Designing a small binder for ribosome hibernation promoting factor

The exposed edge of a beta strand offers backbone hydrogen bonds, but a partner must line up with them while also fitting the side chains nearby. On the ribosome hibernation promoting factor from Planctomycetota, such an edge lies beside a loop and a helix that mix greasy surface with negative charge. A 64-residue minibinder had to suit all of this at once.

The target sequence: MQFKVHGMNVGLTPSLVEHIEGRLSVALDGFSERIRQVIVRLSRDHSHEDSHEMTLKVQVDMGGVGTVYLEQDEHDLYAAVDMAATRLKRSVRRKINRQRDKQRPLGTGSASMSFAW

The starting binder: DMVIDLGKPSPEAKALGRIAFNIYKEGGKEAAEKFLAVVKEEAKDDPELYLYAAYEFLRAKRNQ

Structure prediction before any mutation:
């Protein structure tokens, strides 16, 4: 699982980068065989004002399954990563389950969706 | 804009991170931070080397 981190008007420190990789890797551990790349983009609304919201954007590329995109705004990038990790796990699981349900064998008529992942 | 690809730390950066972690295990946090401060100063013309080395140290510390 490949990670890329983009800082746009946000300085990247070793601690922030390690936190991003650590939290997102844990959240995505059950899906690593499906994930080709995780791209994280960090930006600030106004580069000269520290009180403004910072934006975390996460893109998870799973090849044929597709792509999950998530955006989290917070005052604290560490908190944004923590919240995004939780939301990302659910979004990725749902995306994989939806793709698997579309590939069900002929004759499957159930309206119930599988959440076994 | 800065782009960090965590799949591409150089062998040098990985080695420096491992050295920092060994210093941490034997001499504690302050000793490891002093080593990494030297790396930062010596590699001021290559700031990504310091960033990757410090990242590898923190990753090793997390995984112990």
């Amino acid at each position: 699982m490949q990670f890329k981190v983009h800082g746009m008007n946000v300085g990247l420190t070793p601690s922030l980068v390690e936190h991003i990789e650590g939290r997102l890797s844990v959240a995505l551990d059950g899906f690593s065989e499906r994930i080709r790349q995780v791209i994280v983009r960090l930006s600030r609304d106004h580069s000269h004002e520290d009180s403004h919201e910072m934006t975390l954007k996460v893109q998870v590329d799973m090849g044929g399954v597709g792509t999950v995109y998530l955006e989290q705004d917070e005052h604290d990038l560490y908190a944004a990563v923590d919240m995004a990790a939780t939301r990302l796990k659910r979004s990725v699981r749902r995306k994989i389950n939806r793709q698997r349900d579309k590939q069900r064998p002929l004759g499957t008529g159930s309206a119930s969706m599988s959440f076994a992942w | 804009d800065m782009v960090i690809d965590l799949g591409k730390p150089s062998p040098e950066a990985k080695a420096l991170g491992r050295i920092a972690f060994n210093i941490y295990k034997e001499g504690g946090k302050e000793a490891a931070e002093k080593f990494l401060a030297v790396v930062k100063e010596e590699a001021k013309d290559d700031p990504e080397l310091y960033l990757y080395a410090a990242y590898e140290f923190l990753r090793a510390k997390r995984n112990q």

Every structure and outcome here was computed, and none was confirmed by experiment.

In the starting model, the binder's first strand paired with the target's, with backbone hydrogen bonds running from binder Met2, Ile4 and Leu6 to target Gly7, Val5 and Phe3. The binder's third helix covered the target from Leu12 to Glu21. Each variant was compared with the reference, meaning the best design up to that point, and every change was made in the binder.

The sequence with glycine 7 changed to serine was predicted to bind more tightly. The glycine had only grazed target Phe3, whereas serine rested against target Gln2. Binder Asp1 also gained a hydrogen bond to the backbone of target Asn9, and binder Leu51 reached target Thr13. Serine is less flexible than glycine and may have steadied the loop after the strand. This became the reference.

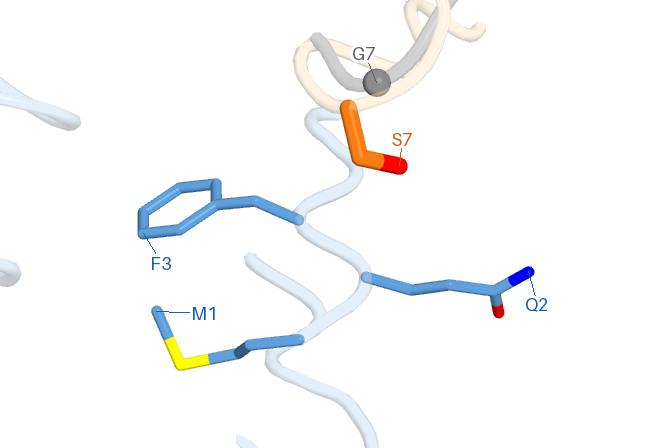
Glycine 7 to serine near target Met1, Gln2 and Phe3, with the old side chain in gray, the new one in orange and target residues in blue. Only one of the repeated predictions is pictured each time, with dashes for its possible hydrogen bonds; only those that persist from model to model count as bonds in the text.

Glutamate 48 to leucine came out ahead of the reference in predicted binding. Neither residue at this third-helix position held steady contact with the target, so the contacts did not explain the gain. Leucine was carried forward.

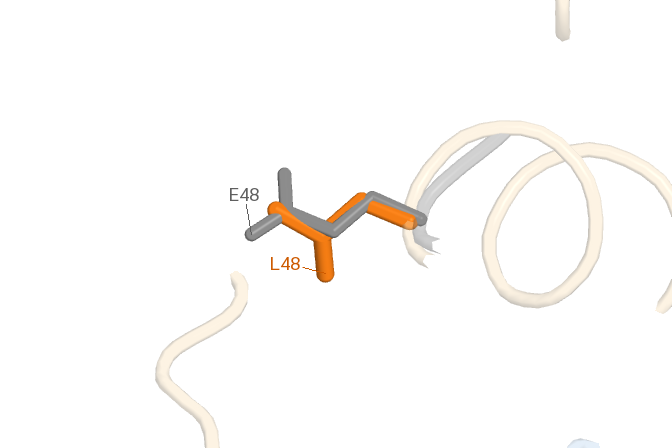
Glutamate 48 to leucine, with no target residue close enough to draw.

Serine 7 to asparagine, together with leucine 51 to isoleucine, left a weaker predicted binder. Asn7 added a hydrogen bond to the backbone of target Phe3. However, where Leu51 had covered target Leu12, Thr13 and Pro14, isoleucine only brushed Leu12 and Pro14. This pair alone could not apportion the loss, and it was dropped.

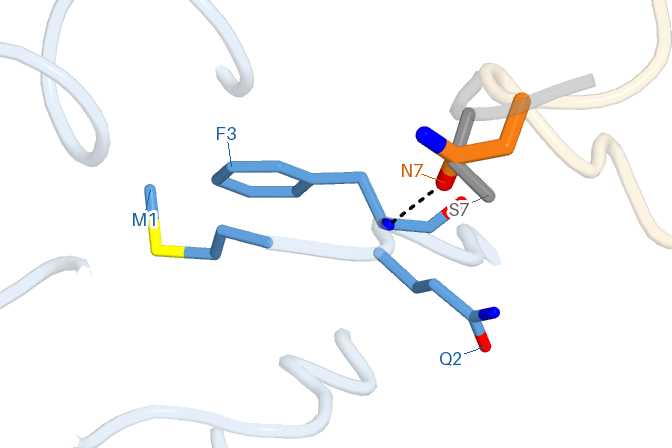
Serine 7 to asparagine beside target Met1, Gln2 and Phe3.

When aspartate 1 was changed to isoleucine, predicted binding became far worse. The binder's first residue still lay against target Met8, but its hydrogen bond to the backbone of target Asn9 disappeared, and binder Leu51 lost target Leu12. A hydrocarbon side chain cannot accept a hydrogen bond, so the tip of the strand may have lost an anchor. Aspartate stayed.

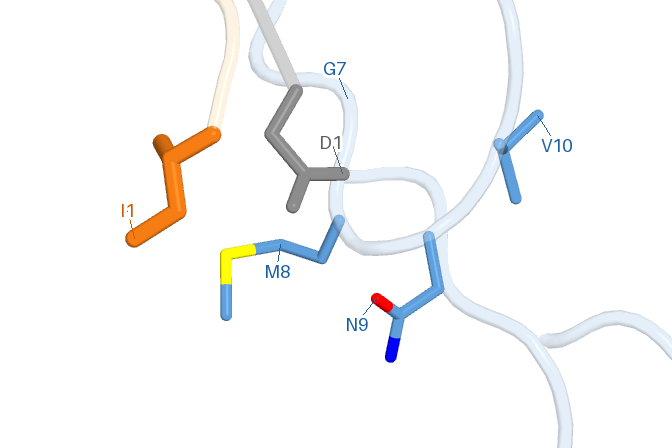
Aspartate 1 to isoleucine near target Gly7, Met8, Asn9 and Val10.

Taking on serine 7 to asparagine by itself brought a predicted loss of binding. The amide hydrogen-bonded to the backbone of target Met1 and Phe3 and kept the contact with Gln2, while binder Leu51 slipped off target Thr13. Extra hydrogen bonds did not guarantee a gain, perhaps because these groups could already bond to water. The reference stood.

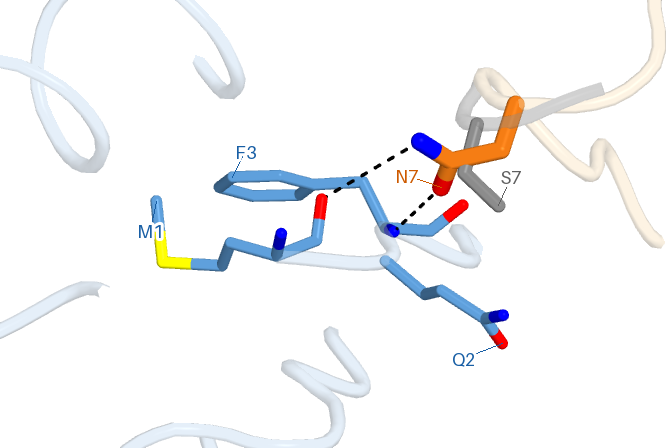
Serine 7 to asparagine alongside target Met1, Gln2 and Phe3.

The sequence combining serine 7 to asparagine with glutamate 42 to leucine was modelled as binding more loosely. Asn7 made the same backbone bonds, and position 42, in the binder's second helix, had no lasting target contact in either form. The leucine did not rescue the asparagine, and neither was kept.

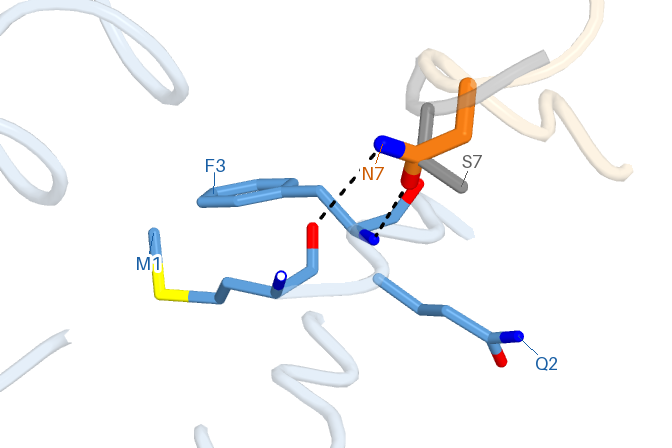
Serine 7 to asparagine, drawn with target Met1, Gln2 and Phe3.

Lysine 14 to arginine with leucine 51 to isoleucine fell behind the reference in predicted binding. Position 14, in the binder's first helix, stayed positive and out of steady contact. Ile51 again only skimmed target Leu12 and Pro14, though binder Ile4 picked up target Leu12 and Val17. Both changes were discarded.

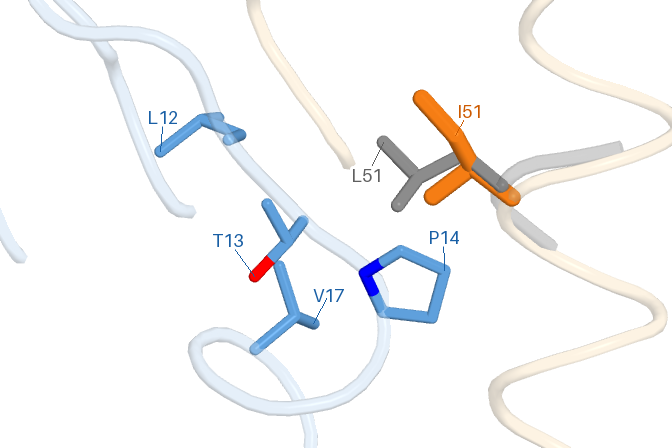
Leucine 51 to isoleucine near target Leu12, Thr13, Pro14 and Val17.

Alanine 37 to serine left an about equally good binder in the prediction. Neither side chain engaged the target from this spot in the second helix, which fitted the small effect of adding a hydroxyl. Alanine was retained.

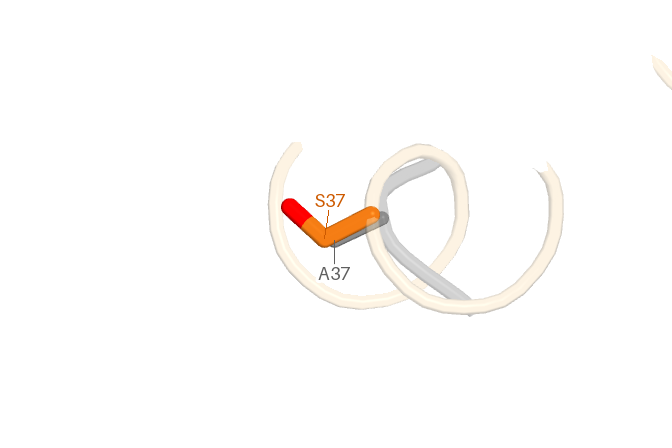
Alanine 37 to serine, with no target residue within drawing range.

When serine 7 to asparagine was paired with valine 38 to isoleucine, the binder was expected to bind worse. The contacts resembled those with asparagine alone, including the loss of target Thr13 by binder Leu51. Position 38, in the second helix, made no steady target contact before or after. The pair was set aside.

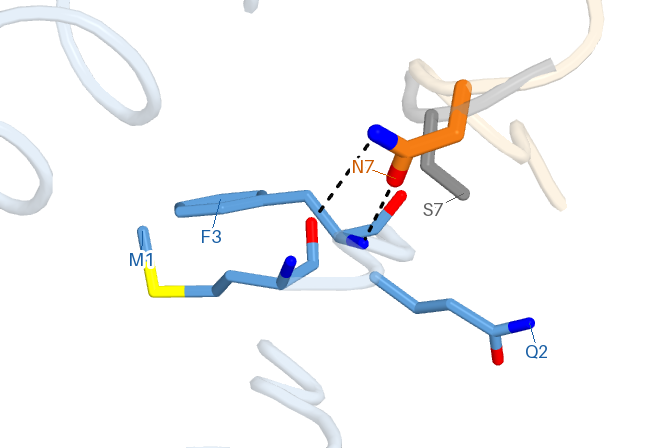
Serine 7 to asparagine next to target Met1, Gln2 and Phe3.

Making leucine 51 to isoleucine on its own resulted in a computed loss of binding. Close packing on target Leu12, Thr13 and Pro14 again gave way to glancing contact. Isoleucine has leucine's atoms but branches nearer the backbone, and in these surroundings that shape seemed to fit the target's loop less well. Leucine remained.

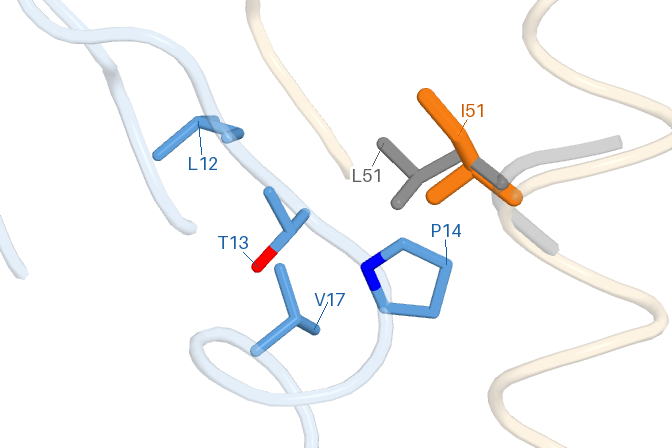
Leucine 51 to isoleucine facing target Leu12, Thr13, Pro14 and Val17.

The sequence carrying serine 7 to asparagine and glutamate 56 to isoleucine was predicted to bind more tightly. Asn7 bonded to the backbone of target Met1 and Phe3 as before, while position 56, in the third helix, had no steady target contact. Since asparagine alone had done worse against the same reference, the isoleucine apparently tipped the balance. The contacts did not show how, though removing negative charge or firming up the binder's fold were possibilities. Both changes entered the reference.

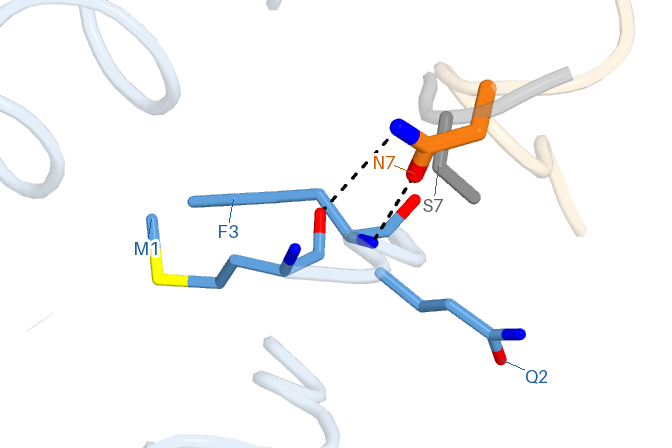
Serine 7 to asparagine, shown with target Met1, Gln2 and Phe3.

Methionine 2 to tryptophan with leucine 51 to isoleucine outperformed the reference in predicted binding. Methionine's side chain had rested on target Leu12. Tryptophan spread across target Val5, His6, Gly7, Gly11, Leu12 and Leu42, kept the strand pairing and added a hydrogen bond to the backbone of target Val10. Its broad ring and NH donor plausibly suited a hollow lined with both greasy groups and backbone.

This time Ile51 sat snugly on target Leu12, Thr13 and Pro14, and binder Tyr55 gained a hydrogen bond to target Glu21. Isoleucine's earlier results made tryptophan the likelier source of the gain, but tryptophan was never tested alone. Both were carried forward.

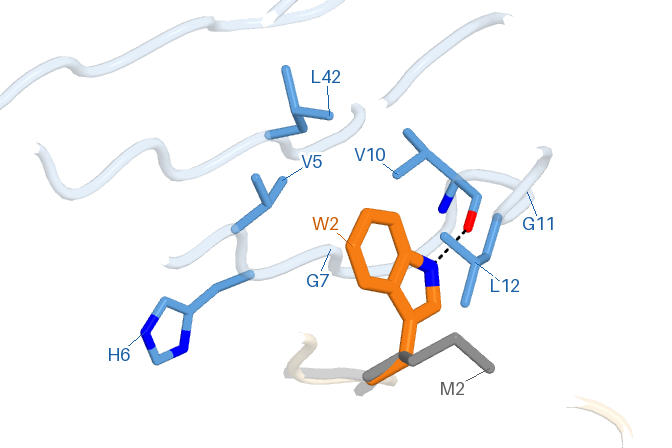
Methionine 2 to tryptophan among target Val5, His6, Gly7, Val10, Gly11, Leu12 and Leu42.

Arginine 62 to histidine left a much weaker predicted binder. From the end of the third helix, arginine had formed salt bridges with target Glu18 and Glu21 and leaned on Gly22. Histidine barely reached Glu18, and binder Tyr55 lost its bond to Glu21. Shorter and mostly uncharged, histidine was probably a poor partner for this acidic patch. Arginine stayed.

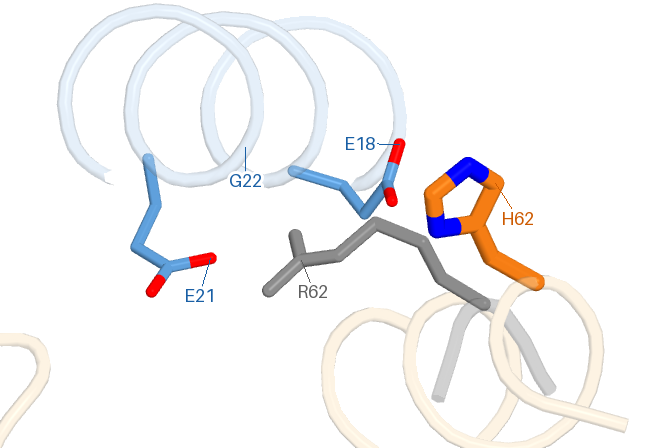
Arginine 62 to histidine near target Glu18, Glu21 and Gly22.

When isoleucine 4 was changed to aspartate, predicted binding was far worse. Isoleucine had paired with the backbone of target Val5 and packed against that residue. The variant could not be placed reliably on the target, so its contacts were unknown. Burying a charge beside a hydrophobic side chain would be costly, and aspartate is also a poor strand former. The change was rejected.

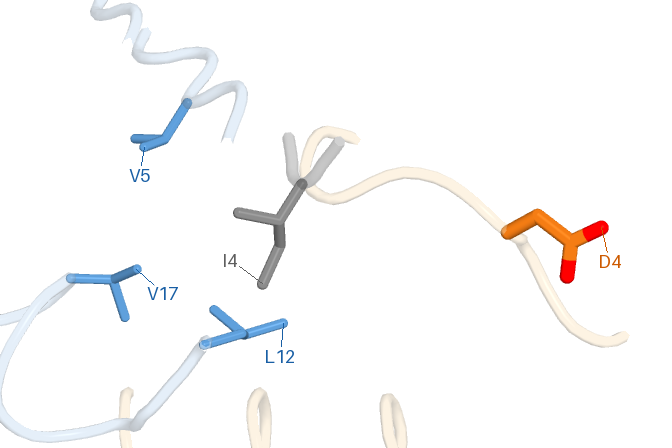
Isoleucine 4 to aspartate, laid onto the earlier design's pose, near target Val5, Leu12 and Val17.

Adopting valine 3 to leucine and aspartate 5 to glutamine produced a large predicted loss. These strand residues had lain against target His6 and Lys4, respectively, and the variant had no trustworthy bound arrangement. Losing valine's preference for strands, or aspartate's charge beside the lysine, could have mattered, but the two could not be separated. Neither change was kept.

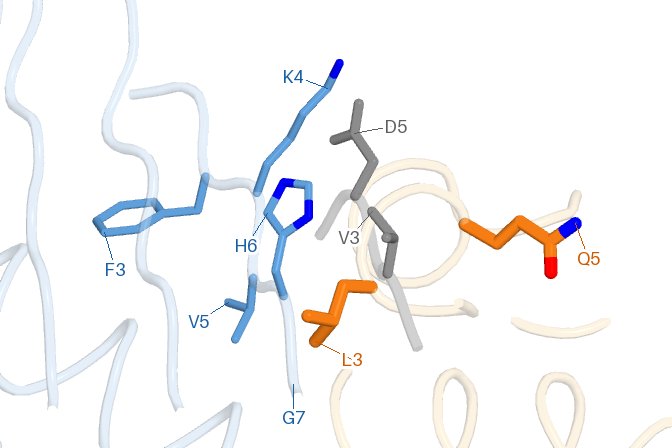
Valine 3 to leucine and aspartate 5 to glutamine, laid onto the earlier design's pose, beside target Phe3 through Gly7.

The sequence with isoleucine 51 to methionine and arginine 59 to histidine was computed to bind far more loosely. Met51 kept the contacts with target Leu12, Thr13 and Pro14. Arg59 had only grazed target Glu18 and Glu21, and histidine formed a hydrogen bond to Glu21, but binder Tyr55 lost its own bond there and binder Asn7 lost target Met1. Removing positive charge near the glutamates may have hurt, although neither change was isolated. The reference stood.

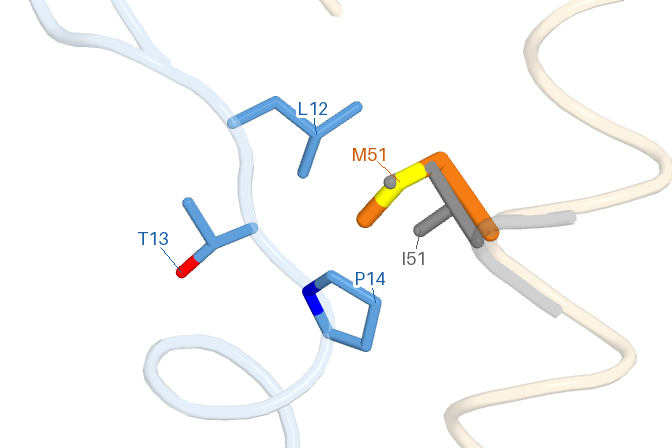
Isoleucine 51 to methionine against target Leu12, Thr13 and Pro14.

Asparagine 7 to leucine trailed the reference in predicted binding. Leucine lay against target Met1 and Phe3 but gave up the hydrogen bonds to their backbone. Binder Asp5 gained a bond to the backbone of target Phe3, while binder Tyr55 lost its bond to target Glu21. A polar residue seemed to suit this end of the strand better, and asparagine stayed.

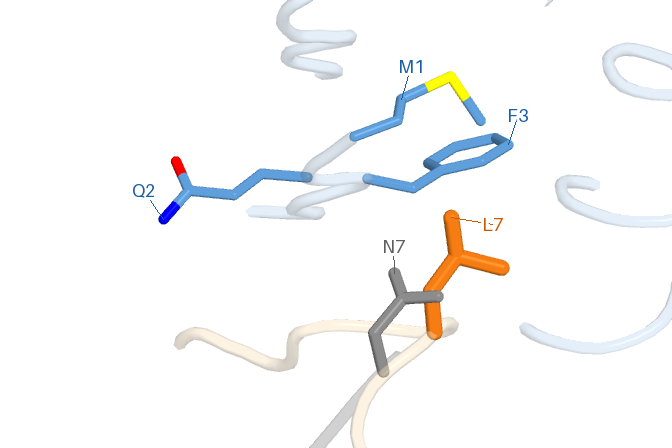
Asparagine 7 to leucine near target Met1, Gln2 and Phe3.

Isoleucine 4 to leucine with isoleucine 51 to methionine left a weaker predicted binder. Leu4 kept its backbone bond to target Val5, but its packing shifted to target Leu12 and Val17, while Met51 held the same partners as isoleucine. Binder Trp2 lost its packing on target Val5, His6 and Gly7, suggesting that one or both changes had unsettled the ring. Both were dropped.

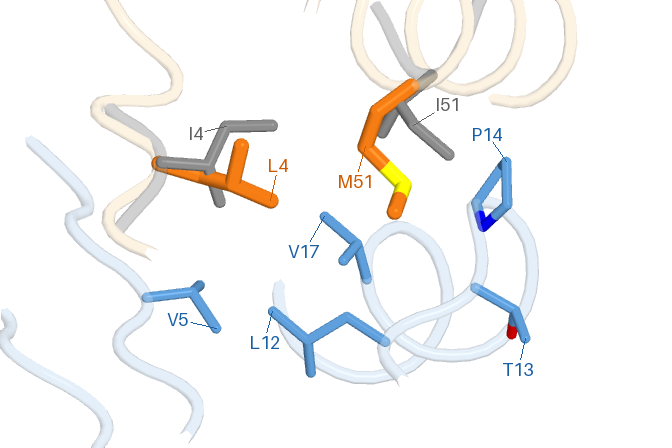
Isoleucine 4 to leucine and isoleucine 51 to methionine near target Val5, Leu12, Thr13, Pro14 and Val17.

The best design overall was therefore the one carrying Trp2, Asn7, Leu48, Ile51 and Ile56. It was predicted to bind far better than the start, with a confidently modelled interface.

Its sequence: DWVIDLNKPSPEAKALGRIAFNIYKEGGKEAAEKFLAVVKEEAKDDPLLYIYAAYIFLRAKRNQ

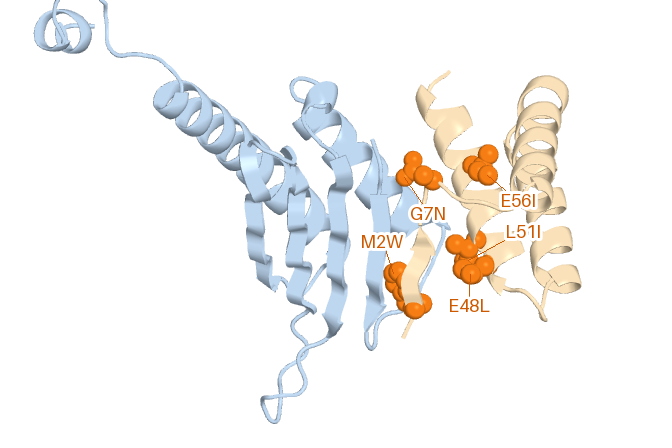
The final complex, with the target in pale blue, the binder in pale orange and side chains that differ from the start as orange spheres.

For this target, the predictions favored a binder strand paired with the target's edge from Phe3 to Gly7. Along the binder, they favored aspartate at 1 to meet the backbone of target Asn9, tryptophan at 2 to fill the space by target Leu12 and Leu42, and hydrophobic isoleucine at 4, flanked by Val3 and Asp5. Position 7 did best with a small or medium polar residue, though asparagine advanced only alongside Ile56.

On the binder's third helix, the models favored a branched hydrophobic residue at 51 over target Leu12 to Pro14, with isoleucine succeeding only in the company of Trp2. Tyr55 and Leu58 covered the target's helix, and the long, positive Arg62 met target Glu18 and Glu21. Hydrophobic replacements for the binder's glutamates at 48 and 56 also appeared to help without touching the target. The predictions argued against a greasy residue at binder position 1 or 7, a negative charge at 4, changing 3 and 5 together, and trading away the arginines near the target's glutamates.